# Antibody Fv variants against ribosomal protein S19

The target is 40S ribosomal protein S19 from Euryarchaeota, possibly a single domain of it: MQKRQIDIVKNHILRRFLNKTMIGMNYVNRQNIHVKKIGGDIVQKAIDELIKDGFLETHHKDCISINPRMLKSIGEHLEKS

The starting heavy and light chains, each numbered sequentially: VH: QVQLQESGPGLVKPSETLSLTCTVSGFSVSGYDLHWVRQAPGKGLEWLGVIEEDGDTSYNTPFTSRLTISVDTSKNQFSLKLSSVTAADTAVYYCARLDLGALDHWGQGTLVTVSS VL: EIVLTQSPDFQSVTPKEKVTITCRASQSVSYNLHWYQQKPDQSPKLLIKHASILASGIPSRFSGSGSGTDFTLTINSLEAEDAATYYCQQLVSDIQTFGQGTKLEIK

Folding the sequences together gives this model.
Amino acid sequence: MQKRQIDIVKNHILRRFLNKTMIGMNYVNRQNIHVKKIGGDIVQKAIDELIKDGFLETHHKDCISINPRMLKSIGEHLEKS
Amino acid sequence: QVQLQESGPGLVKPSETLSLTCTVSGFSVSGYDLHWVRQAPGKGLEWLGVIEEDGDTSYNTPFTSRLTISVDTSKNQFSLKLSSVTAADTAVYYCARLDLGALDHWGQGTLVTVSS
Amino acid sequence: EIVLTQSPDFQSVTPKEKVTITCRASQSVSYNLHWYQQKPDQSPKLLIKHASILASGIPSRFSGSGSGTDFTLTINSLEAEDAATYYCQQLVSDIQTFGQGTKLEIK
Repeated sequence: MQKRQIDIVKNHILRRFLNKTMIGMNYVNRQNIHVKKIGGDIVQKAIDELIKDGFLETHHKDCISINPRMLKSIGEHLEKS
Repeated sequence: QVQLQESGPGLVKPSETLSLTCTVSGFSVSGYDLHWVRQAPGKGLEWLGVIEEDGDTSYNTPFTSRLTISVDTSKNQFSLKLSSVTAADTAVYYCARLDLGALDHWGQGTLVTVSS
Repeated sequence: EIVLTQSPDFQSVTPKEKVTITCRASQSVSYNLHWYQQKPDQSPKLLIKHASILASGIPSRFSGSGSGTDFTLTINSLEAEDAATYYCQQLVSDIQTFGQGTKLEIK
């Protein structure tokens, strides 16, 4: 099966956030998130989808982190990928 | 298949340098943070340090003056050197890979004994 | 320095029983707490990451919970193969520490 590019970027962001412990109150400005060889518009769209999925939460206007209530669901999601 | 394997001398004399190499397969050393952990006989786990994928290192406080962790990407290996060893450095030494924020794969461990 | 204190140090448990092991951090580690299993003469094996995420290939009888300073590893129906020493680990900042370990014996 063919995966959408945005799904690959979403999973990359989730893996990075887990690796850097960006969970709950340990947040980062979304404008500082870059993915090698991926345009910034695709990165920001992936972030929007992750917020809509409930996997990321927002802090202040532009900061994001993993939603702690979704840690188990994120783990299950990445296992399937 | 992800694998890590420690190698090096099992016996080191006091005051000398303990030198170990971790050879990895199934992934590239340049893509992950790589850790060393040790365990003295009958004791718990003690974190020694990490070399990050960008080459930055961090060492546990008691080891900052004695420990060097390095990587050789051409051999897909990373290494530990611990200088000025004493009997307190006798332990099983493990290499491990960080993925998704945790140490997901560990080597078998190698016992290093520091003795005259 | 963040100290992780596990409880109990040792527990003898009958198969099929529920087992609870605790890990208390001297200061908040948020969700950055992981659990490892180590059987005699073996290397540690990752069980739980980020307090509650089951590692790949780990049976569902294992679960984890907690955040901040108080964390729990639960084995819902203990099996003989679960006899091991269990360690919690924190990964906040550059200095990482392990708990002192909890040894489980079956019988």

All structures and binding outcomes here are computed predictions, with no laboratory measurement behind them.

## Mutant 1

Q: Claim: isoleucine in place of light Ala51 improves on the starting design. Agree or disagree?

A: Agree, it is predicted to bind better and becomes the working design. Neither residue makes steady target contact, so the effect is probably indirect. Heavy Leu100 gains packing against target Leu78, light Ile53 reaches target Lys72, and light Lys49 forms a salt bridge with target Glu79, while light His50 stops packing against target Leu18 and Ile23.

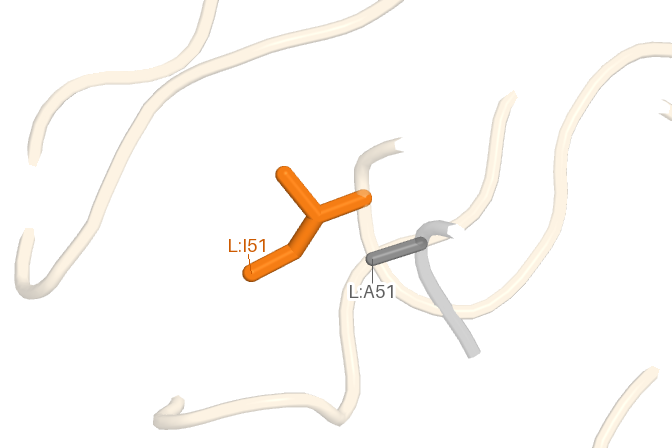
Isoleucine (orange) in place of light Ala51 (gray), with no target residue (blue in close-ups) near enough to draw. Only one of the repeated predictions is pictured each time, with dashes for its possible hydrogen bonds; some don't hold up in repeat predictions, and the text doesn't count them.

## Mutant 2

Q: What would you expect from arginine in place of both heavy Glu52 and heavy Asp54, with leucine in place of light Ile53?

A: Weaker predicted binding, so the working design stays. Heavy position 52 loses its salt bridge to target Lys20, and neither arginine finds a partner. The leucine keeps target Lys72 but loses Leu71, and the recent contacts with target Leu78 and Glu79 disappear. Positive charge near a lysine plausibly hurts, though the three edits cannot be separated.

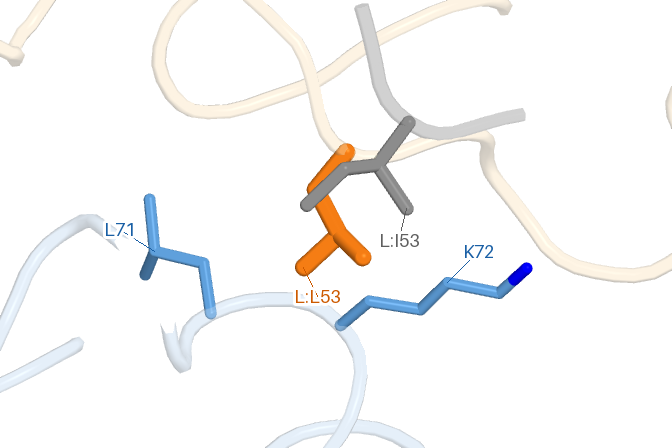
Leucine in place of light Ile53, with target Leu71 and Lys72.

## Mutant 3

Q: I'm considering ordering phenylalanine in place of light Asn32. Does it bind better or worse than the working design?

A: Far worse, by prediction, and the edit is dropped. The asparagine rests against Thr21 in a target loop, whereas the mutant cannot be placed reliably on the target. There may be too little room for an aromatic ring.

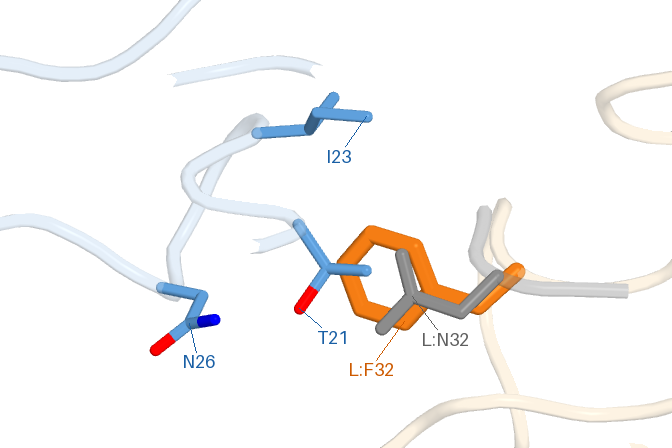
Phenylalanine in place of light Asn32, with target Thr21, Ile23 and Asn26.

## Mutant 4

Q: How should aspartate in place of heavy Glu53 rank against the working design?

A: Level with it in predicted binding, so glutamate stays. Glutamate only grazes target His12, and the shorter aspartate holds no steady contact. Apparently there is little to lose in this setting.

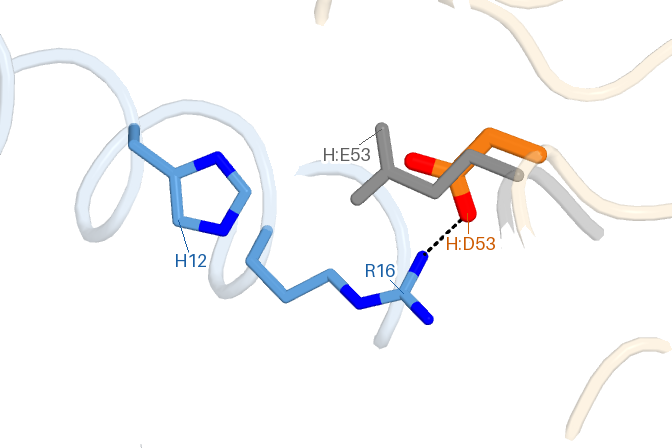
Aspartate in place of heavy Glu53, with target His12 and Arg16.

## Mutant 5

Q: Give a verdict on histidine in place of heavy Leu98: tighter, looser or the same?

A: Tighter, as modelled, and the edit joins the working design. Like leucine, histidine lies against target Asn19, but it adds a backbone hydrogen bond to that residue. This more polar pairing may outweigh the packing that heavy Leu100 loses with target Leu18.

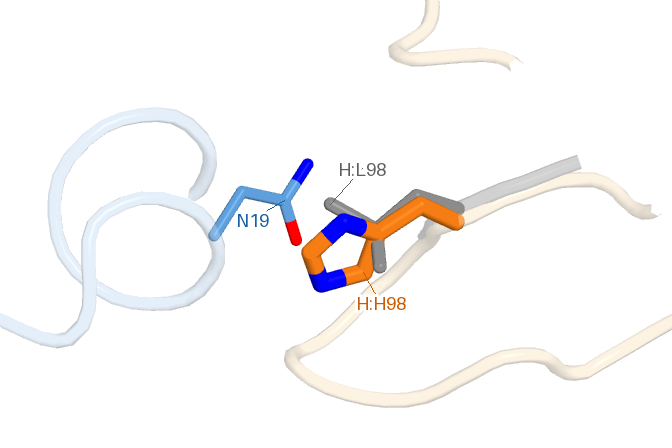
Histidine in place of heavy Leu98, with target Asn19.

## Mutant 6

Q: Claim: with heavy His98 present, aspartate in place of heavy Glu53 makes a better binder. Agree or disagree?

A: Disagree; it is predicted to bind worse and is set aside. Glutamate now brushes both target His12 and Arg16, while aspartate engages neither. Reach toward the positive arginine may explain why a previously neutral edit now has a cost.

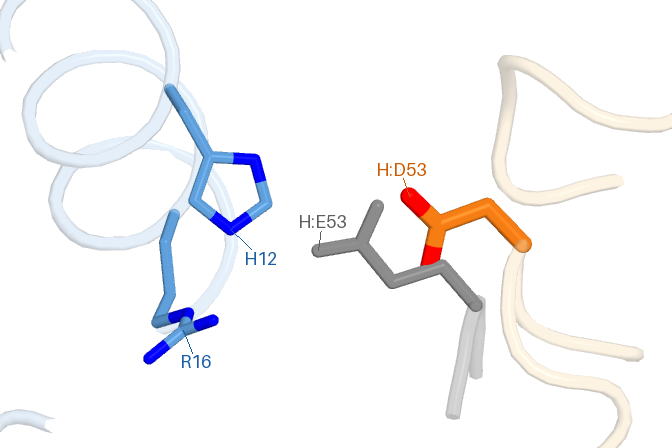
Aspartate in place of heavy Glu53, near target His12 and Arg16.

## Mutant 7

Q: What, if anything, would proline in place of light Ile95 do to binding?

A: It is expected to weaken it, so isoleucine stays. Neither residue at this CDR-L3 position has a lasting target contact, so contacts do not explain the result. Proline's restricted backbone might reshape the loop.

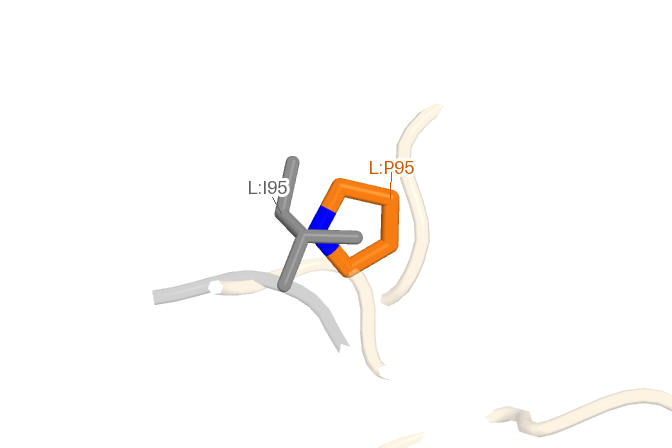
Proline in place of light Ile95, with no target residue near enough to draw.

## Mutant 8

Q: Before I order leucine in place of heavy Asp33, does it bind better or worse than the working design?

A: Worse; predicted binding drops and aspartate is kept. A faint contact with target Asn19 becomes full packing, and heavy Leu100 regains target Leu18, but light Lys49 loses its bridge to target Glu79. Despite the added packing, a hydrocarbon may suit this polar spot less well than an acid.

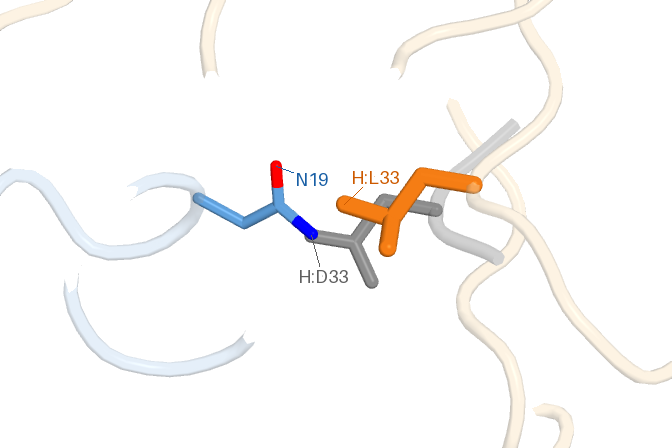
Leucine in place of heavy Asp33, with target Asn19.

## Mutant 9

Q: Where does glycine in place of light Tyr31 rank against the working design?

A: Far below it in predicted binding, and tyrosine stays. The CDR-L1 ring covers target Ile23, Pro68 and Leu71, and with glycine no dependable bound arrangement emerges. Covering this hydrophobic patch appears central to the interface.

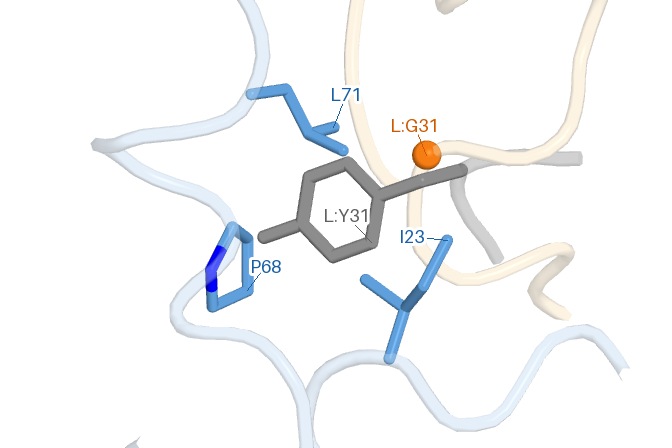
Glycine in place of light Tyr31, with target Ile23, Pro68 and Leu71.

## Mutant 10

Q: Tighter, looser or the same with lysine in place of light Gln96?

A: About the same, as computed, and the edit is not carried forward. Neither side chain settles against the target, so the added charge seems to have little to act on.

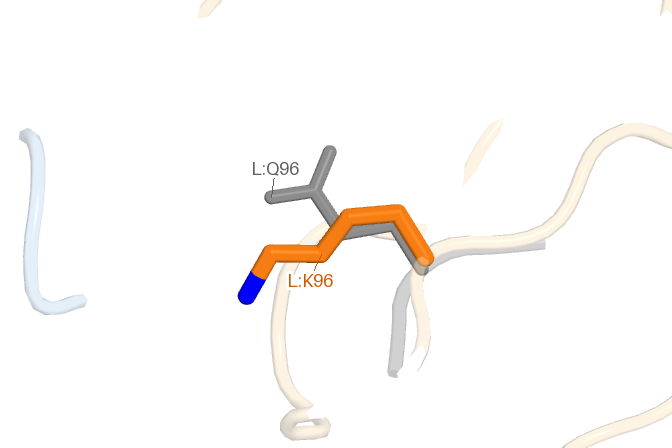
Lysine in place of light Gln96, with no target residue near enough to draw.

## Mutant 11

Q: Claim: asparagine in place of heavy Gly101 beats the working design. Agree or disagree?

A: Disagree; predicted binding is far worse, so glycine remains. This CDR-H3 glycine makes a backbone hydrogen bond to target Asn19, while the mutant's position on the target is uncertain. So close an approach may leave no space for a side chain, or may need glycine's flexible backbone.

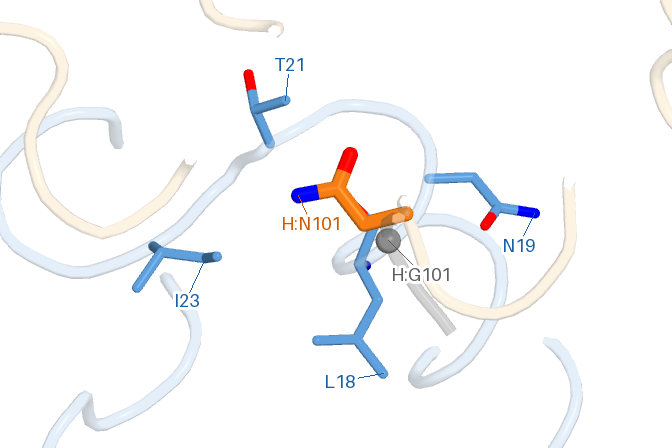
Asparagine in place of heavy Gly101, with target Leu18, Asn19, Thr21 and Ile23.

## Mutant 12

Q: What would you expect phenylalanine in place of light His50 to do to binding?

A: Strengthen it, the prediction says, and the working design takes the edit. Histidine at this point contacts only target Leu71, whereas phenylalanine spans Leu18, Ile23 and Leu71. A nonpolar ring likely suits these aliphatic side chains better. The bridge from light Lys49 to target Glu79 is lost, which suggests it is dispensable.

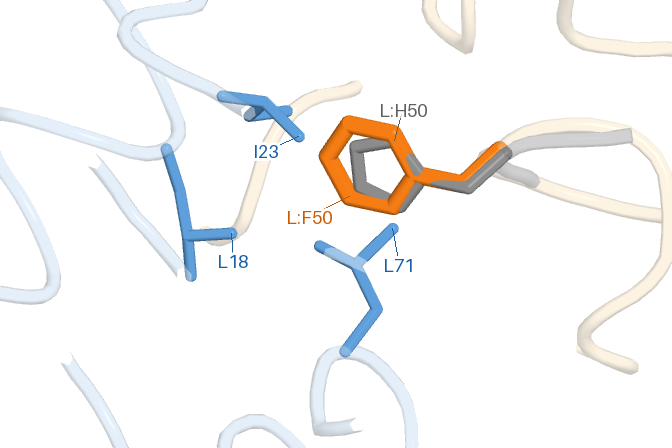
Phenylalanine in place of light His50, with target Leu18, Ile23 and Leu71.

## Mutant 13

Q: Suppose I order histidine in place of heavy Asp99, tryptophan in place of light Tyr31 and methionine in place of light Ile53. Is binding better or worse?

A: Better; predicted binding improves and all three edits carry forward. Tryptophan covers the same target Ile23, Pro68 and Leu71 with a larger ring system, and methionine keeps target Leu71 but releases Lys72. Heavy position 99 trades a salt bridge with target Arg15 for a faint touch on Asn19.

Elsewhere, heavy Glu52 gains a bridge to target Arg16, and heavy Leu100 shifts from target Arg15 to Leu18. Broader hydrophobic cover or the new charge pair could help, but no single edit can take the credit.

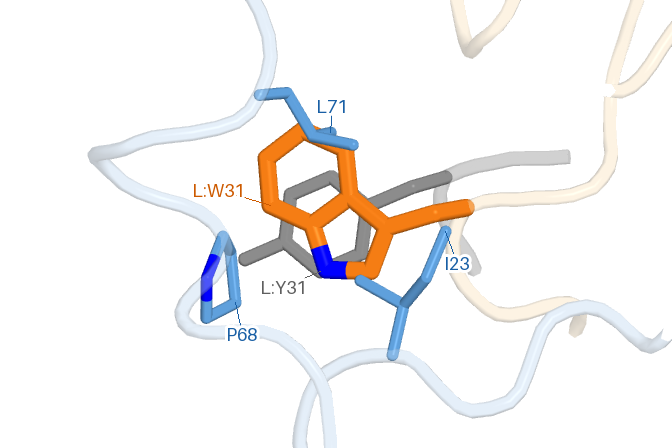
Tryptophan in place of light Tyr31, with target Ile23, Pro68 and Leu71.

## Mutant 14

Q: How does a mutant with tyrosine in place of both heavy Asp33 and heavy His99, plus lysine in place of light Trp31, rank against the working design?

A: Far below it in predicted binding, and none of the edits is kept. In the working design, heavy Asp33 now bridges to target Arg16 and hydrogen-bonds to Asn19, heavy His99 skims that asparagine, and light Trp31 covers the hydrophobic patch. The mutant yields no trustworthy complex. Losing the acid and putting a charge on the patch are both plausible causes.

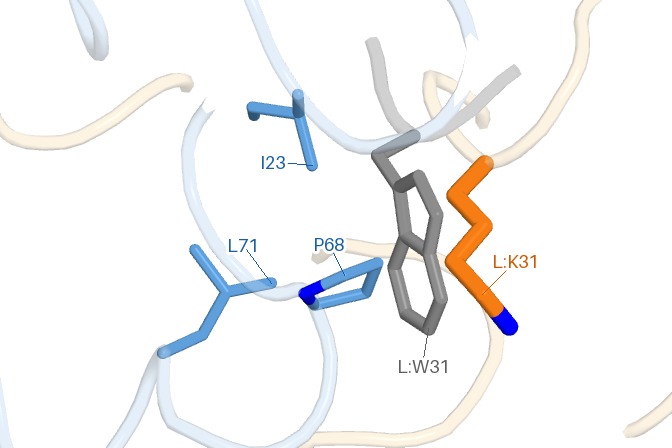
Lysine in place of light Trp31, with target Ile23, Pro68 and Leu71.

## Mutant 15

Q: What is the verdict on alanine in place of heavy Leu100: tighter, looser or the same?

A: Looser, as modelled, so leucine stays. The backbone hydrogen bond to target Asn19 survives, but packing against target Leu18 and Leu78 goes, presumably because a methyl group cannot reach them. A new contact between heavy His99 and target Arg15 does not appear to compensate.

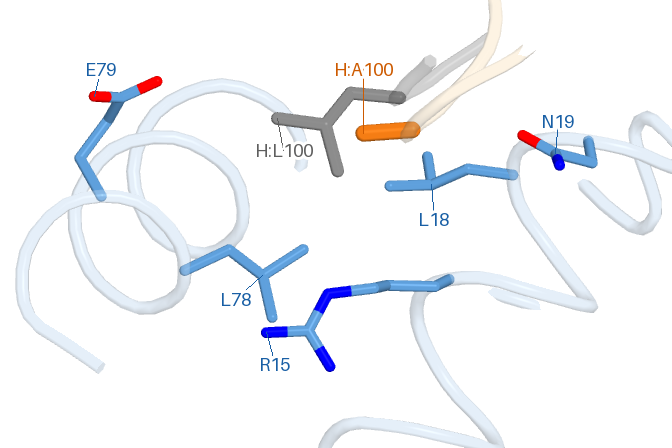
Alanine in place of heavy Leu100, with target Arg15, Leu18, Asn19, Leu78 and Glu79.

## Mutant 16

Q: Claim: serine in place of heavy Asp33 improves the working design. Agree or disagree?

A: Disagree; it is predicted to bind far worse and is dropped. Serine keeps neither the salt bridge to target Arg16 nor the hydrogen bond to Asn19. Heavy Glu52 and Glu53 also lose their bridges to that arginine, while heavy Leu100 regains target Arg15. The aspartate seems to hold a whole acidic cluster on target Arg16.

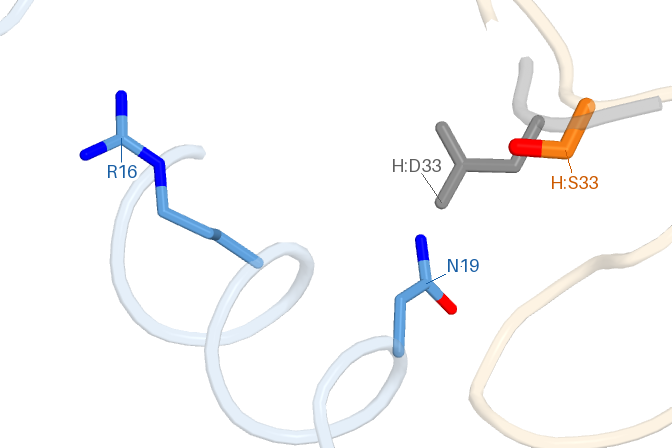
Serine in place of heavy Asp33, with target Arg16 and Asn19.

## Mutant 17

Q: What effect, if any, would you expect from aspartate in place of heavy Glu52?

A: Weaker computed binding, so glutamate stays. From CDR-H2 it forms salt bridges with target Arg16 and Lys20, both of which aspartate only just reaches. Since the charge is unchanged, the missing methylene group is the likely cause.

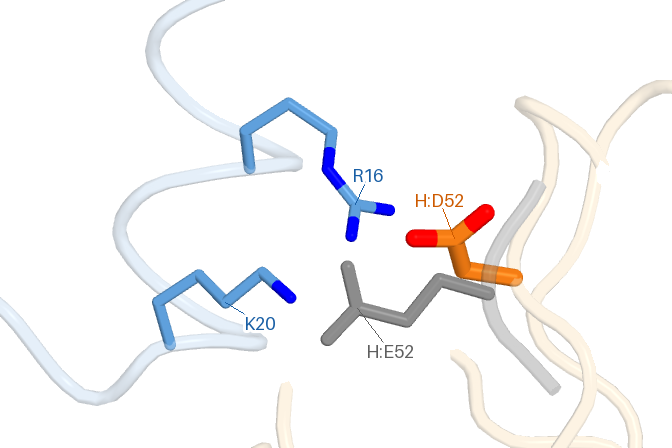
Aspartate in place of heavy Glu52, with target Arg16 and Lys20.

## Mutant 18

Q: I could order histidine in place of heavy Glu52, tyrosine in place of heavy Glu53 and valine in place of light Phe50. Would that bind better or worse?

A: Much worse, by prediction, and the working design stands. The edits remove the acids that pair with target Arg16 and Lys20, along with the ring over target Leu18, Ile23 and Leu71. No reliable binding geometry results, and each edit's share of the loss is unknown.

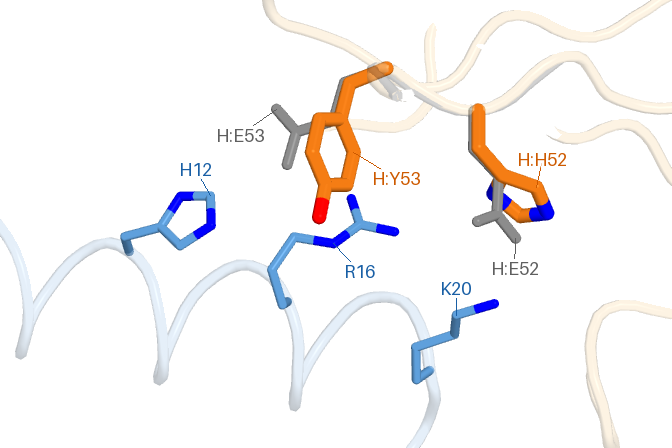
Histidine in place of heavy Glu52 and tyrosine in place of heavy Glu53, laid onto the working design's pose with target His12, Arg16 and Lys20.

## What this target wants from a binder

The best design overall is mutant 13, predicted to bind far better than the start. It carries heavy His98 and His99 with light Trp31, Phe50, Ile51 and Met53.

Its sequence: VH: QVQLQESGPGLVKPSETLSLTCTVSGFSVSGYDLHWVRQAPGKGLEWLGVIEEDGDTSYNTPFTSRLTISVDTSKNQFSLKLSSVTAADTAVYYCARHHLGALDHWGQGTLVTVSS VL: EIVLTQSPDFQSVTPKEKVTITCRASQSVSWNLHWYQQKPDQSPKLLIKFISMLASGIPSRFSGSGSGTDFTLTINSLEAEDAATYYCQQLVSDIQTFGQGTKLEIK

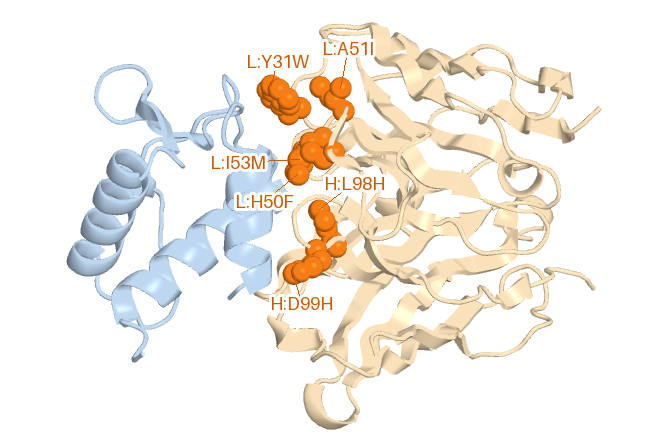
The whole final complex, with the target pale blue, the binder pale orange and side chains that differ from the start as orange spheres.

The predictions favor acids facing the target's helical Arg16 and Lys20: aspartate at heavy 33 and the longer glutamate at heavy 52 and 53, with light Asp94 also pairing with the lysine. Around target Asn19, they favor backbone hydrogen bonds from heavy His98, Leu100 and Gly101, with the leucine also reaching target Leu18 and Leu78.

Over the target's hydrophobic Leu18, Ile23, Pro68 and Leu71, they favor aromatic rings at light 31 and 50, flanked by a nonpolar side chain at light 53. They also prefer the compact light Asn32 against target Thr21, and isoleucine at light 51 despite its lack of direct contact.

They argue against shortening or removing the acids at heavy 33, 52 and 53, trimming light 31 or heavy 100, adding bulk at light 32 or heavy 101, and putting proline at light 95.